Biochemist: The target is phosphoheptose isomerase from Gemmatimonadota: MEALETHARWVSETLVSGGRLFFCGNGGSAADAQHLAAEYVVRFERNRRGLSAMALTTDAAVLTAVGNDFGYEQIFARQIEALSSKGDLLILLSTSGLSPNLVAAAQQARTLHVRTIALLGRGGGILRDEVDLPIVVPTDSIARAQEVHLLIGHAVCDLVDTALGEA

The starting nanobody, numbered sequentially along its chain, is: EVQLLESGGGEVQPGGSLRLSCAASGFTIRKYIMHWYRQAPGKQREWVSTIFVAGWTSYASSVKGRFTISRDNAKNTLYLQMSSLRAEDTAVYYCAKARGGYRLDDGALYWGQGTLVTVKP

Predicted structure:
Amino acid sequence: MEALETHARWVSETLVSGGRLFFCGNGGSAADAQHLAAEYVVRFERNRRGLSAMALTTDAAVLTAVGNDFGYEQIFARQIEALSSKGDLLILLSTSGLSPNLVAAAQQARTLHVRTIALLGRGGGILRDEVDLPIVVPTDSIARAQEVHLLIGHAVCDLVDTALGEA
Amino acid sequence: EVQLLESGGGEVQPGGSLRLSCAASGFTIRKYIMHWYRQAPGKQREWVSTIFVAGWTSYASSVKGRFTISRDNAKNTLYLQMSSLRAEDTAVYYCAKARGGYRLDDGALYWGQGTLVTVKP
Repeated sequence: MEALETHARWVSETLVSGGRLFFCGNGGSAADAQHLAAEYVVRFERNRRGLSAMALTTDAAVLTAVGNDFGYEQIFARQIEALSSKGDLLILLSTSGLSPNLVAAAQQARTLHVRTIALLGRGGGILRDEVDLPIVVPTDSIARAQEVHLLIGHAVCDLVDTALGEA
Repeated sequence: EVQLLESGGGEVQPGGSLRLSCAASGFTIRKYIMHWYRQAPGKQREWVSTIFVAGWTSYASSVKGRFTISRDNAKNTLYLQMSSLRAEDTAVYYCAKARGGYRLDDGALYWGQGTLVTVKP
């Protein structure tokens, strides 16, 4: 799949240039965001140095304070504003492609020259047109979309490990 | 011991072409990410291009479409084909190997001695 290779290439470019990967999503996709970030930080299948990644779904103080003070739609965008730098990469996971907090995060990333990739379901929703690389899993099933999103995420991990070469 | 030996530099007119070579020893280039950097007089060393182990290539915006990085694994040699050269491409060009395979920053790289490219005004 050409889009899968492009996803892996952008991750590799980001990491080599010293950039950071950010992952975000809601509900089960928030757990998937944490899962995938861990595959880079810790290791995937071979031992190698930790790679710079984080999920935006884990800091309850940040999430509750942003939600309370600025609105739930800002919970990821605020973190991109505070933590990202030009050349970083944001990966969004959304089975609907419609979540306002993900749309806001994608828009914030664009203003900061952070490239965006979205793993999507259904027809891709609004996010399909808001991100630099949409990858749409064409299913109405939330569970099947999330299963395929993790399958894609792990395939990308394999390709990135290959691309970065010997430790 | 890791060694990187650049060659192929010289003087060229604007619009001209040059091919730089980097002979590597002490490691197998196929297994590592390889880079080209350059340093113009009075400027900081800047990244030019990268070739990943998978064969993907990446370029600085200032050279994209004009320069091509490649490698010959049998000869353990990295190349930079430069075309449509401009005065601002004048610099010493360095080939670099990432220490541990990952980063572009100077503290994590092995460097060659460089080869001078001069594009006449």

Structural biologist: All structures and binding effects here are computed rather than measured, so they may be mistaken.

Biochemist: The first step is S58Y in CDR2, where the binder's serine hydrogen-bonds to target Glu13. Does it weaken or strengthen the association?

Structural biologist: Neither, by prediction, so the starting design remains our template, the best design so far. Tyr58 still touches target Glu13 but hydrogen-bonds to Ser17 instead, while the binder's CDR3 loses contacts with target Arg49 and Ser17. Gains and losses may cancel.

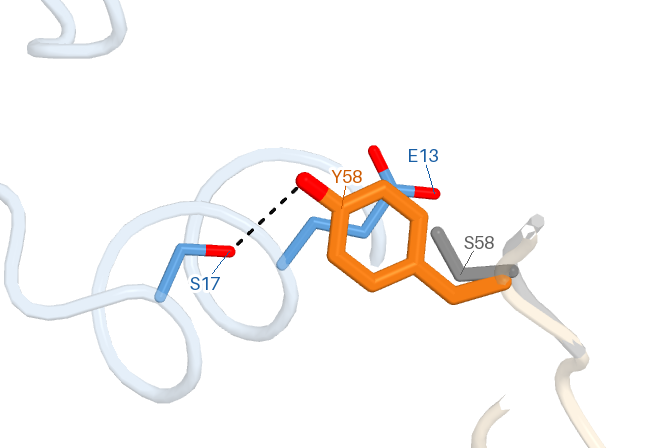
S58Y beside target Glu13 and Ser17, with the old side chain gray, the new one orange and target residues blue. Dashes in these pictures mark polar contacts in a single prediction; some don't hold up in repeat predictions, and the text doesn't count them.

Biochemist: R103Y replaces a CDR3 arginine resting against target Gly18. How does this variant bind compared with the template?

Structural biologist: It is predicted to bind far more weakly, and is dropped. No reliable placement emerges, and the Gly18 contact alone doesn't explain so large a loss.

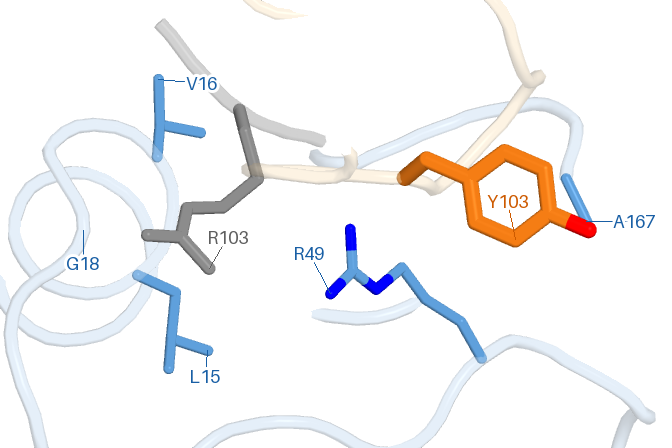
R103Y overlaid on the template's pose, near target Leu15, Val16, Gly18, Arg49 and Ala167.

Biochemist: W56L comes with S58N. The binder's Trp56 covers target Glu5, Ala8, Arg9, Ser12 and Ala163, and its Ser58 bonds to target Glu13. Is affinity lost?

Structural biologist: Yes, predicted affinity falls sharply, with no dependable pose. Leucine may be too small to bridge two target helices as the indole ring does, though either substitution could be responsible.

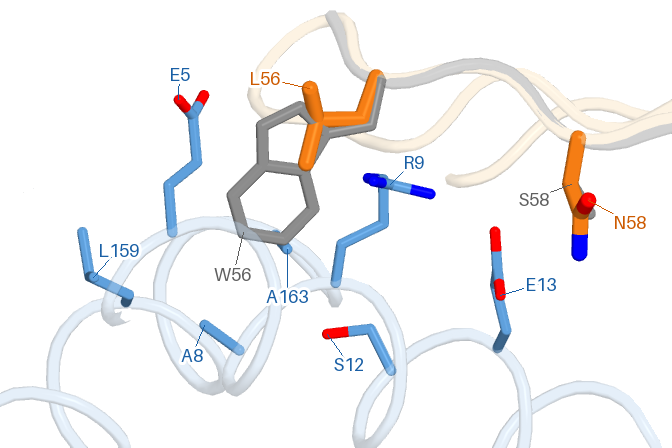
W56L and S58N overlaid on the template's pose, near target Glu5, Arg9, Ser12, Glu13 and Ala163.

Biochemist: A54N alters a CDR2 alanine touching target Ala163. True or false: binding changes very little.

Structural biologist: False; predicted binding improves, and this becomes the template. Asn54 reaches target Thr162 as well as Ala163, and the binder's Val53 gains contact with target Leu164. A closer fit at this helix end seems to outweigh the binder's Lys31 and Tyr32 letting go of target Glu166.

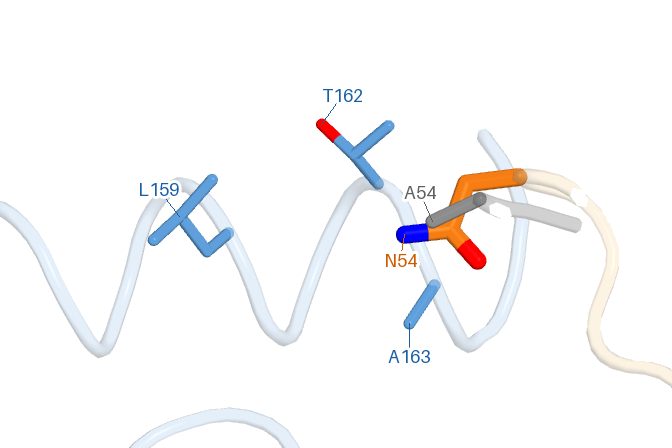
A54N beside target Leu159, Thr162 and Ala163.

Biochemist: S58Y returns on this template, where the serine touches target Glu13 without a hydrogen bond. How do you rate it?

Structural biologist: Beneficial, the predictions say, and it is carried forward. The ring lies against target Glu13 and Val16, and the tyrosine hydrogen-bonds to Ser17. Elsewhere, binder Tyr102 picks up target Arg49, while binder Phe52 leaves Glu13. Perhaps the same substitution pays here because the serine has no hydrogen bond to give up.

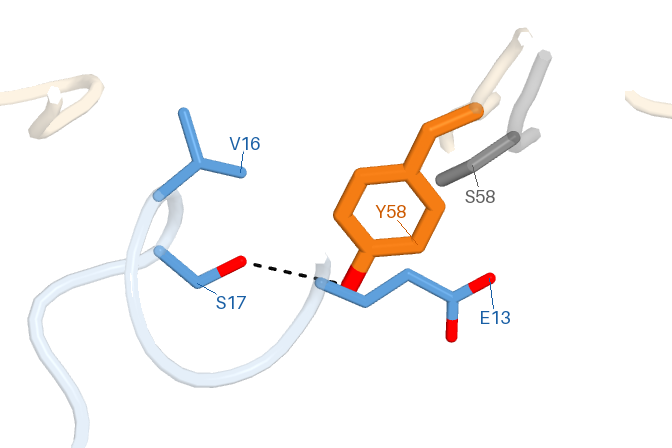
S58Y beside target Glu13, Val16 and Ser17.

Biochemist: V53N changes a CDR2 valine that sits against target Leu164 and Gly165 and makes a backbone hydrogen bond with Ala163. Is the association weaker or stronger?

Structural biologist: Much weaker, as modelled, so valine stays. Asparagine keeps the backbone bond and the Gly165 contact but loses Leu164. A polar amide is probably a poor partner for that hydrophobic side chain.

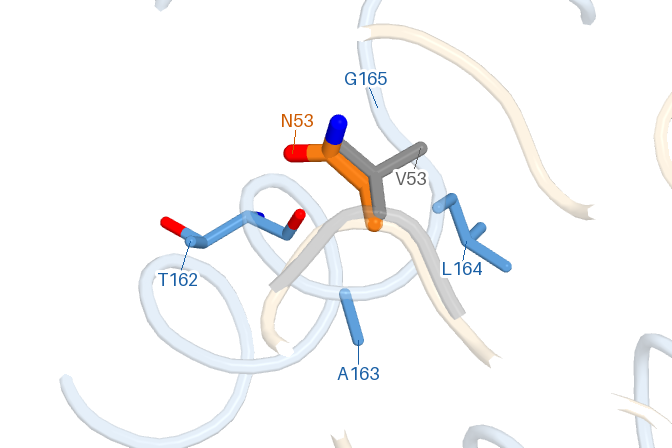
V53N beside target Thr162, Ala163, Leu164 and Gly165.

Biochemist: W56P replaces the tryptophan lying across target Glu5, Ala8, Arg9 and Ala163. How does binding compare with the template's?

Structural biologist: It is expected to be far weaker. The binder adopts a different pose, in which Pro56 has no consistent contact with the target. Proline lacks the broad aromatic surface and may also distort the loop.

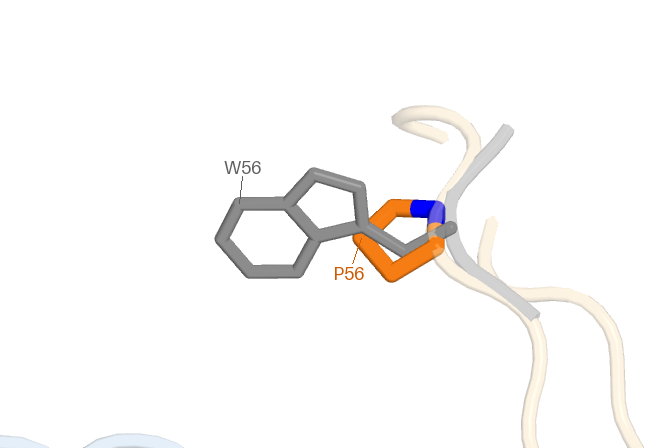
W56P with the earlier binder overlaid on the new pose, and no target residue near enough to draw.

Biochemist: G100N and L104R come together in CDR3. The glycine only grazes target Arg49 and Ala167; the leucine touches target Val16 and Ser17, pairing backbones with Val16. Does this variant lose affinity?

Structural biologist: No, it gains predicted affinity, and both substitutions join the template. Arg104 keeps the backbone bond and adds a hydrogen bond to target Ser17, though it no longer packs against Val16. Asn100 stays peripheral. The added bond is a plausible reason, but neither substitution is tested alone.

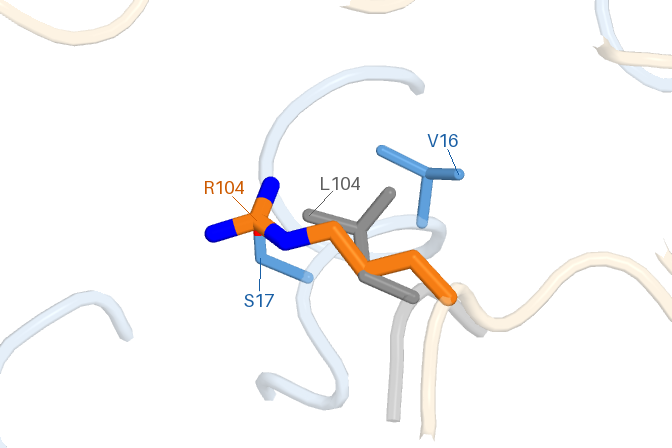
L104R beside target Val16 and Ser17.

Biochemist: W56Q puts glutamine where tryptophan meets target Glu5, Ala8, Arg9 and Ala163. True or false: this makes little difference.

Structural biologist: False; computed binding deteriorates badly, and the complex has no trustworthy arrangement. Along with the leucine and proline variants, this suggests that the patch needs a large, flat ring, which a flexible amide cannot imitate.

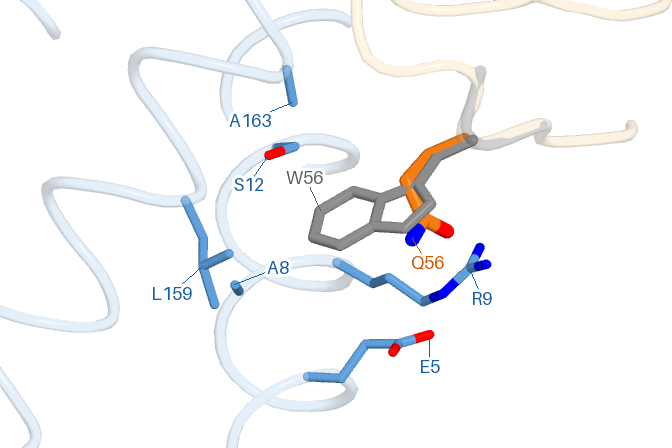
W56Q overlaid on the template's pose, near target Glu5, Ala8, Arg9, Ser12, Leu159 and Ala163.

Biochemist: How do you rate I33V with F52Y? The CDR1 isoleucine touches target Val16 and Leu164, and the CDR2 phenylalanine touches both of those plus Ser12 and Ala163.

Structural biologist: Very harmful, by prediction, so neither is kept. Tyr52 retains its contacts and adds a hydrogen bond to target Glu13. The binder's Val33 and Tyr58 lose target Val16, although its Tyr102 and Arg104 now touch it. Looser hydrophobic packing or the cost of burying a hydroxyl might outweigh the new bond; the contacts don't settle it.

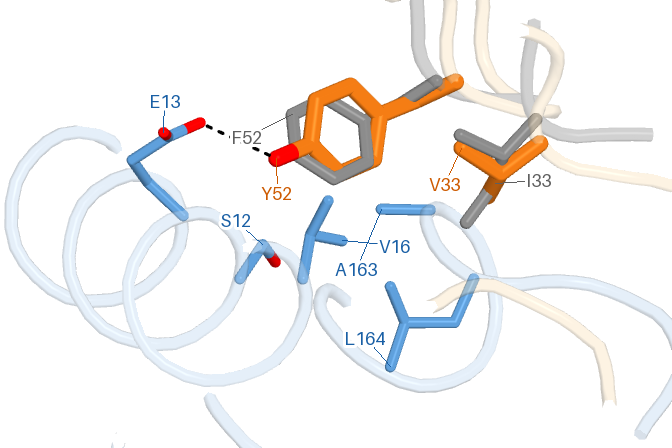
F52Y and I33V beside target Ser12, Glu13, Val16, Ala163 and Leu164.

Biochemist: The next step pairs Y58G with R104F. The tyrosine rests on target Glu13 and Val16, and the arginine bonds to target Ser17 and the Val16 backbone. Does the pair weaken or strengthen the association?

Structural biologist: It weakens the modelled association greatly, and the pose shifts. Gly58 hardly reaches target Glu13, while Phe104 trades its hydrogen bonds for packing against target Leu15, Val16, Leu51 and Leu164. New contacts here and elsewhere apparently cannot make up for the missing tyrosine ring and polar anchoring.

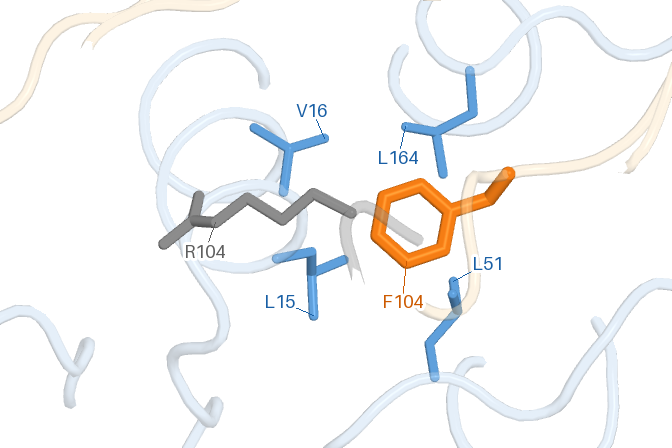
R104F with the earlier binder overlaid on the new pose, near target Leu15, Val16, Leu51 and Leu164.

Biochemist: Y102H comes with R104Y. The binder's Tyr102 sits on target Leu15, Leu51 and Leu164, and its Arg104 bonds to target Val16 and Ser17. How does this compare with the template?

Structural biologist: Predicted binding is far weaker, with no credible pose to inspect. The smaller, more polar histidine may suit the leucine cluster poorly, and tyrosine may not reproduce arginine's bond to Ser17, but their effects can't be separated.

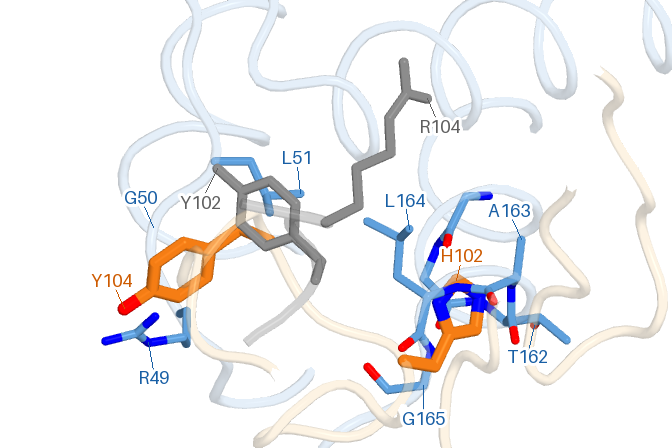
Y102H and R104Y overlaid on the template's pose, near target residues including Arg49, Gly50, Leu51 and Leu164.

Biochemist: Now V53W with N100Y. The valine fits against target Ala163, Leu164 and Gly165, and the asparagine just brushes target Arg49 and Ala167. Is affinity lost?

Structural biologist: Yes, a large loss is predicted, and the binder's position is uncertain. Tryptophan may be too bulky where the two backbones meet, although the new tyrosine could contribute.

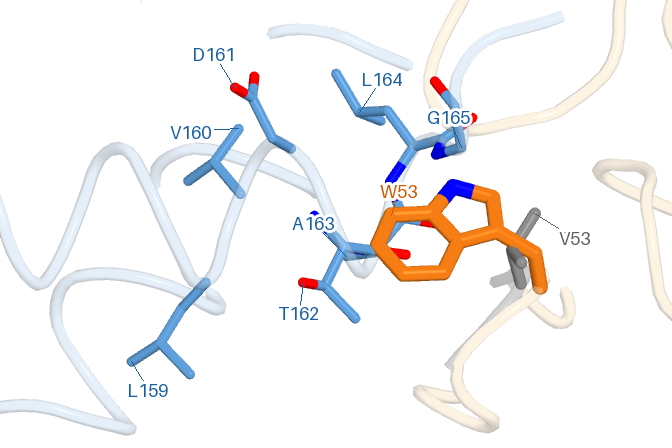
V53W overlaid on the template's pose, beside target Leu159 through Gly165.

Biochemist: V53T changes the same valine, next to target Leu164 and Gly165, into a residue of similar shape. True or false: binding hardly changes.

Structural biologist: False; predicted binding deteriorates steeply. Threonine adds hydrogen bonds to the target backbone at Thr162 and Ala163 but, like asparagine, loses Leu164. The binder's Asn54 also slips off target Thr162, and its Tyr58 exchanges target Val16 for Arg9. Compact nonpolar packing seems to matter more here than extra hydrogen bonds.

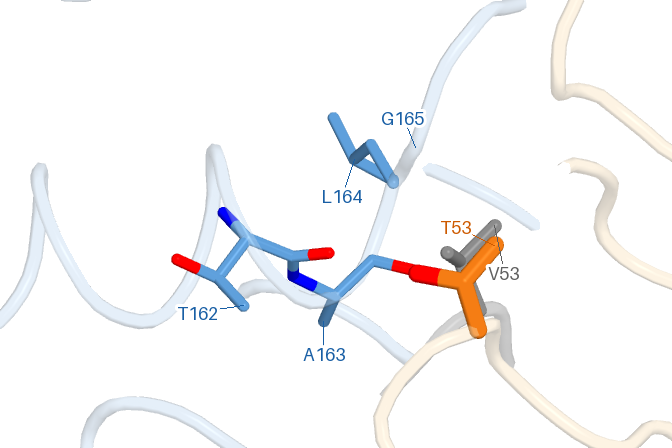
V53T beside target Thr162, Ala163, Leu164 and Gly165.

Biochemist: How do you rate Y58N with R104D, replacing the ring on target Glu13 and Val16 and the arginine bonded to Val16 and Ser17?

Structural biologist: Strongly harmful, going by the predictions, so the template stands. Asn58 touches only target Glu13, and Asp104 makes no lasting contact. The binder's Ile33 loses target Val16, and its Arg103 comes close to the similarly positive target Arg49. Lost anchoring and charge repulsion may both contribute.

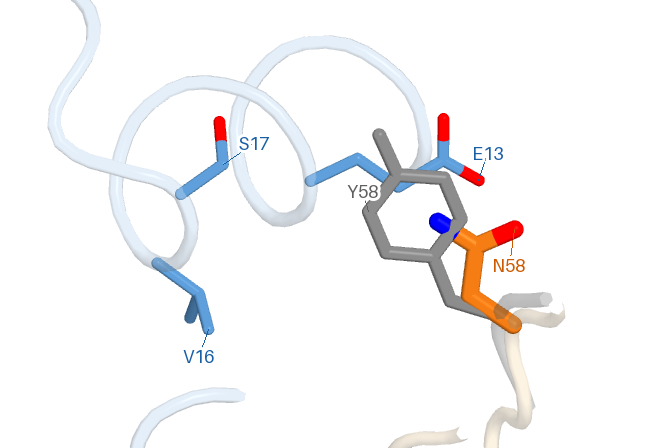
Y58N beside target Glu13, Val16 and Ser17.

Biochemist: Which design comes out best overall?

Structural biologist: The one carrying A54N, S58Y, G100N and L104R. It is predicted to bind far better than the start, with a confidently modelled interface: EVQLLESGGGEVQPGGSLRLSCAASGFTIRKYIMHWYRQAPGKQREWVSTIFVNGWTYYASSVKGRFTISRDNAKNTLYLQMSSLRAEDTAVYYCAKARNGYRRDDGALYWGQGTLVTVKP

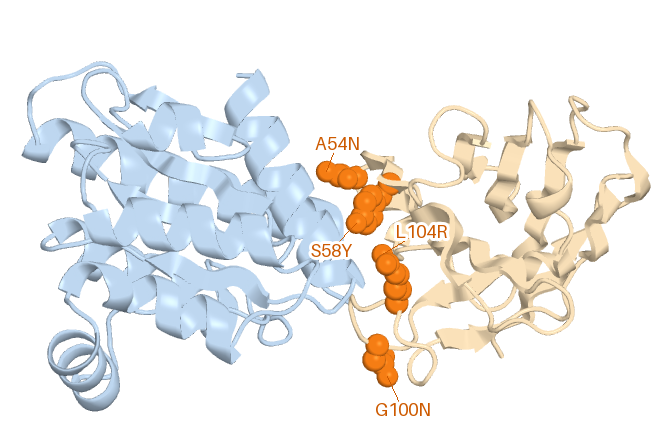
The final complex, with the target pale blue, the binder pale orange and side chains that differ from the start as orange spheres.

Biochemist: What does this target want from a binder?

Structural biologist: The predictions favor a hydrophobic center with polar edges. The binder's Ile33 and Phe52 cover target Val16 and Leu164, and its Tyr102 lies on target Leu15, Leu51 and Leu164. Single substitutions argue most clearly for keeping the binder's broad Trp56 ring across two helices, its small nonpolar Val53 pairing backbones with target Ala163, and its Arg103, whose role is unexplained.

Around that center, they favor Asn54 against target Thr162 and, with that asparagine present, Tyr58 over target Glu13 and Val16. The binder's Arg104, bonded to target Val16 and Ser17, is favored together with Asn100.

They advise against shrinking binder position 56 or making position 53 polar. Paired substitutions also caution, less specifically, against bulk at 53, trimming 33, 58 or 102, a hydroxyl at 52, and aromatic or acidic residues at 104. An added hydrogen bond appears to be a poor trade when it disturbs the central packing.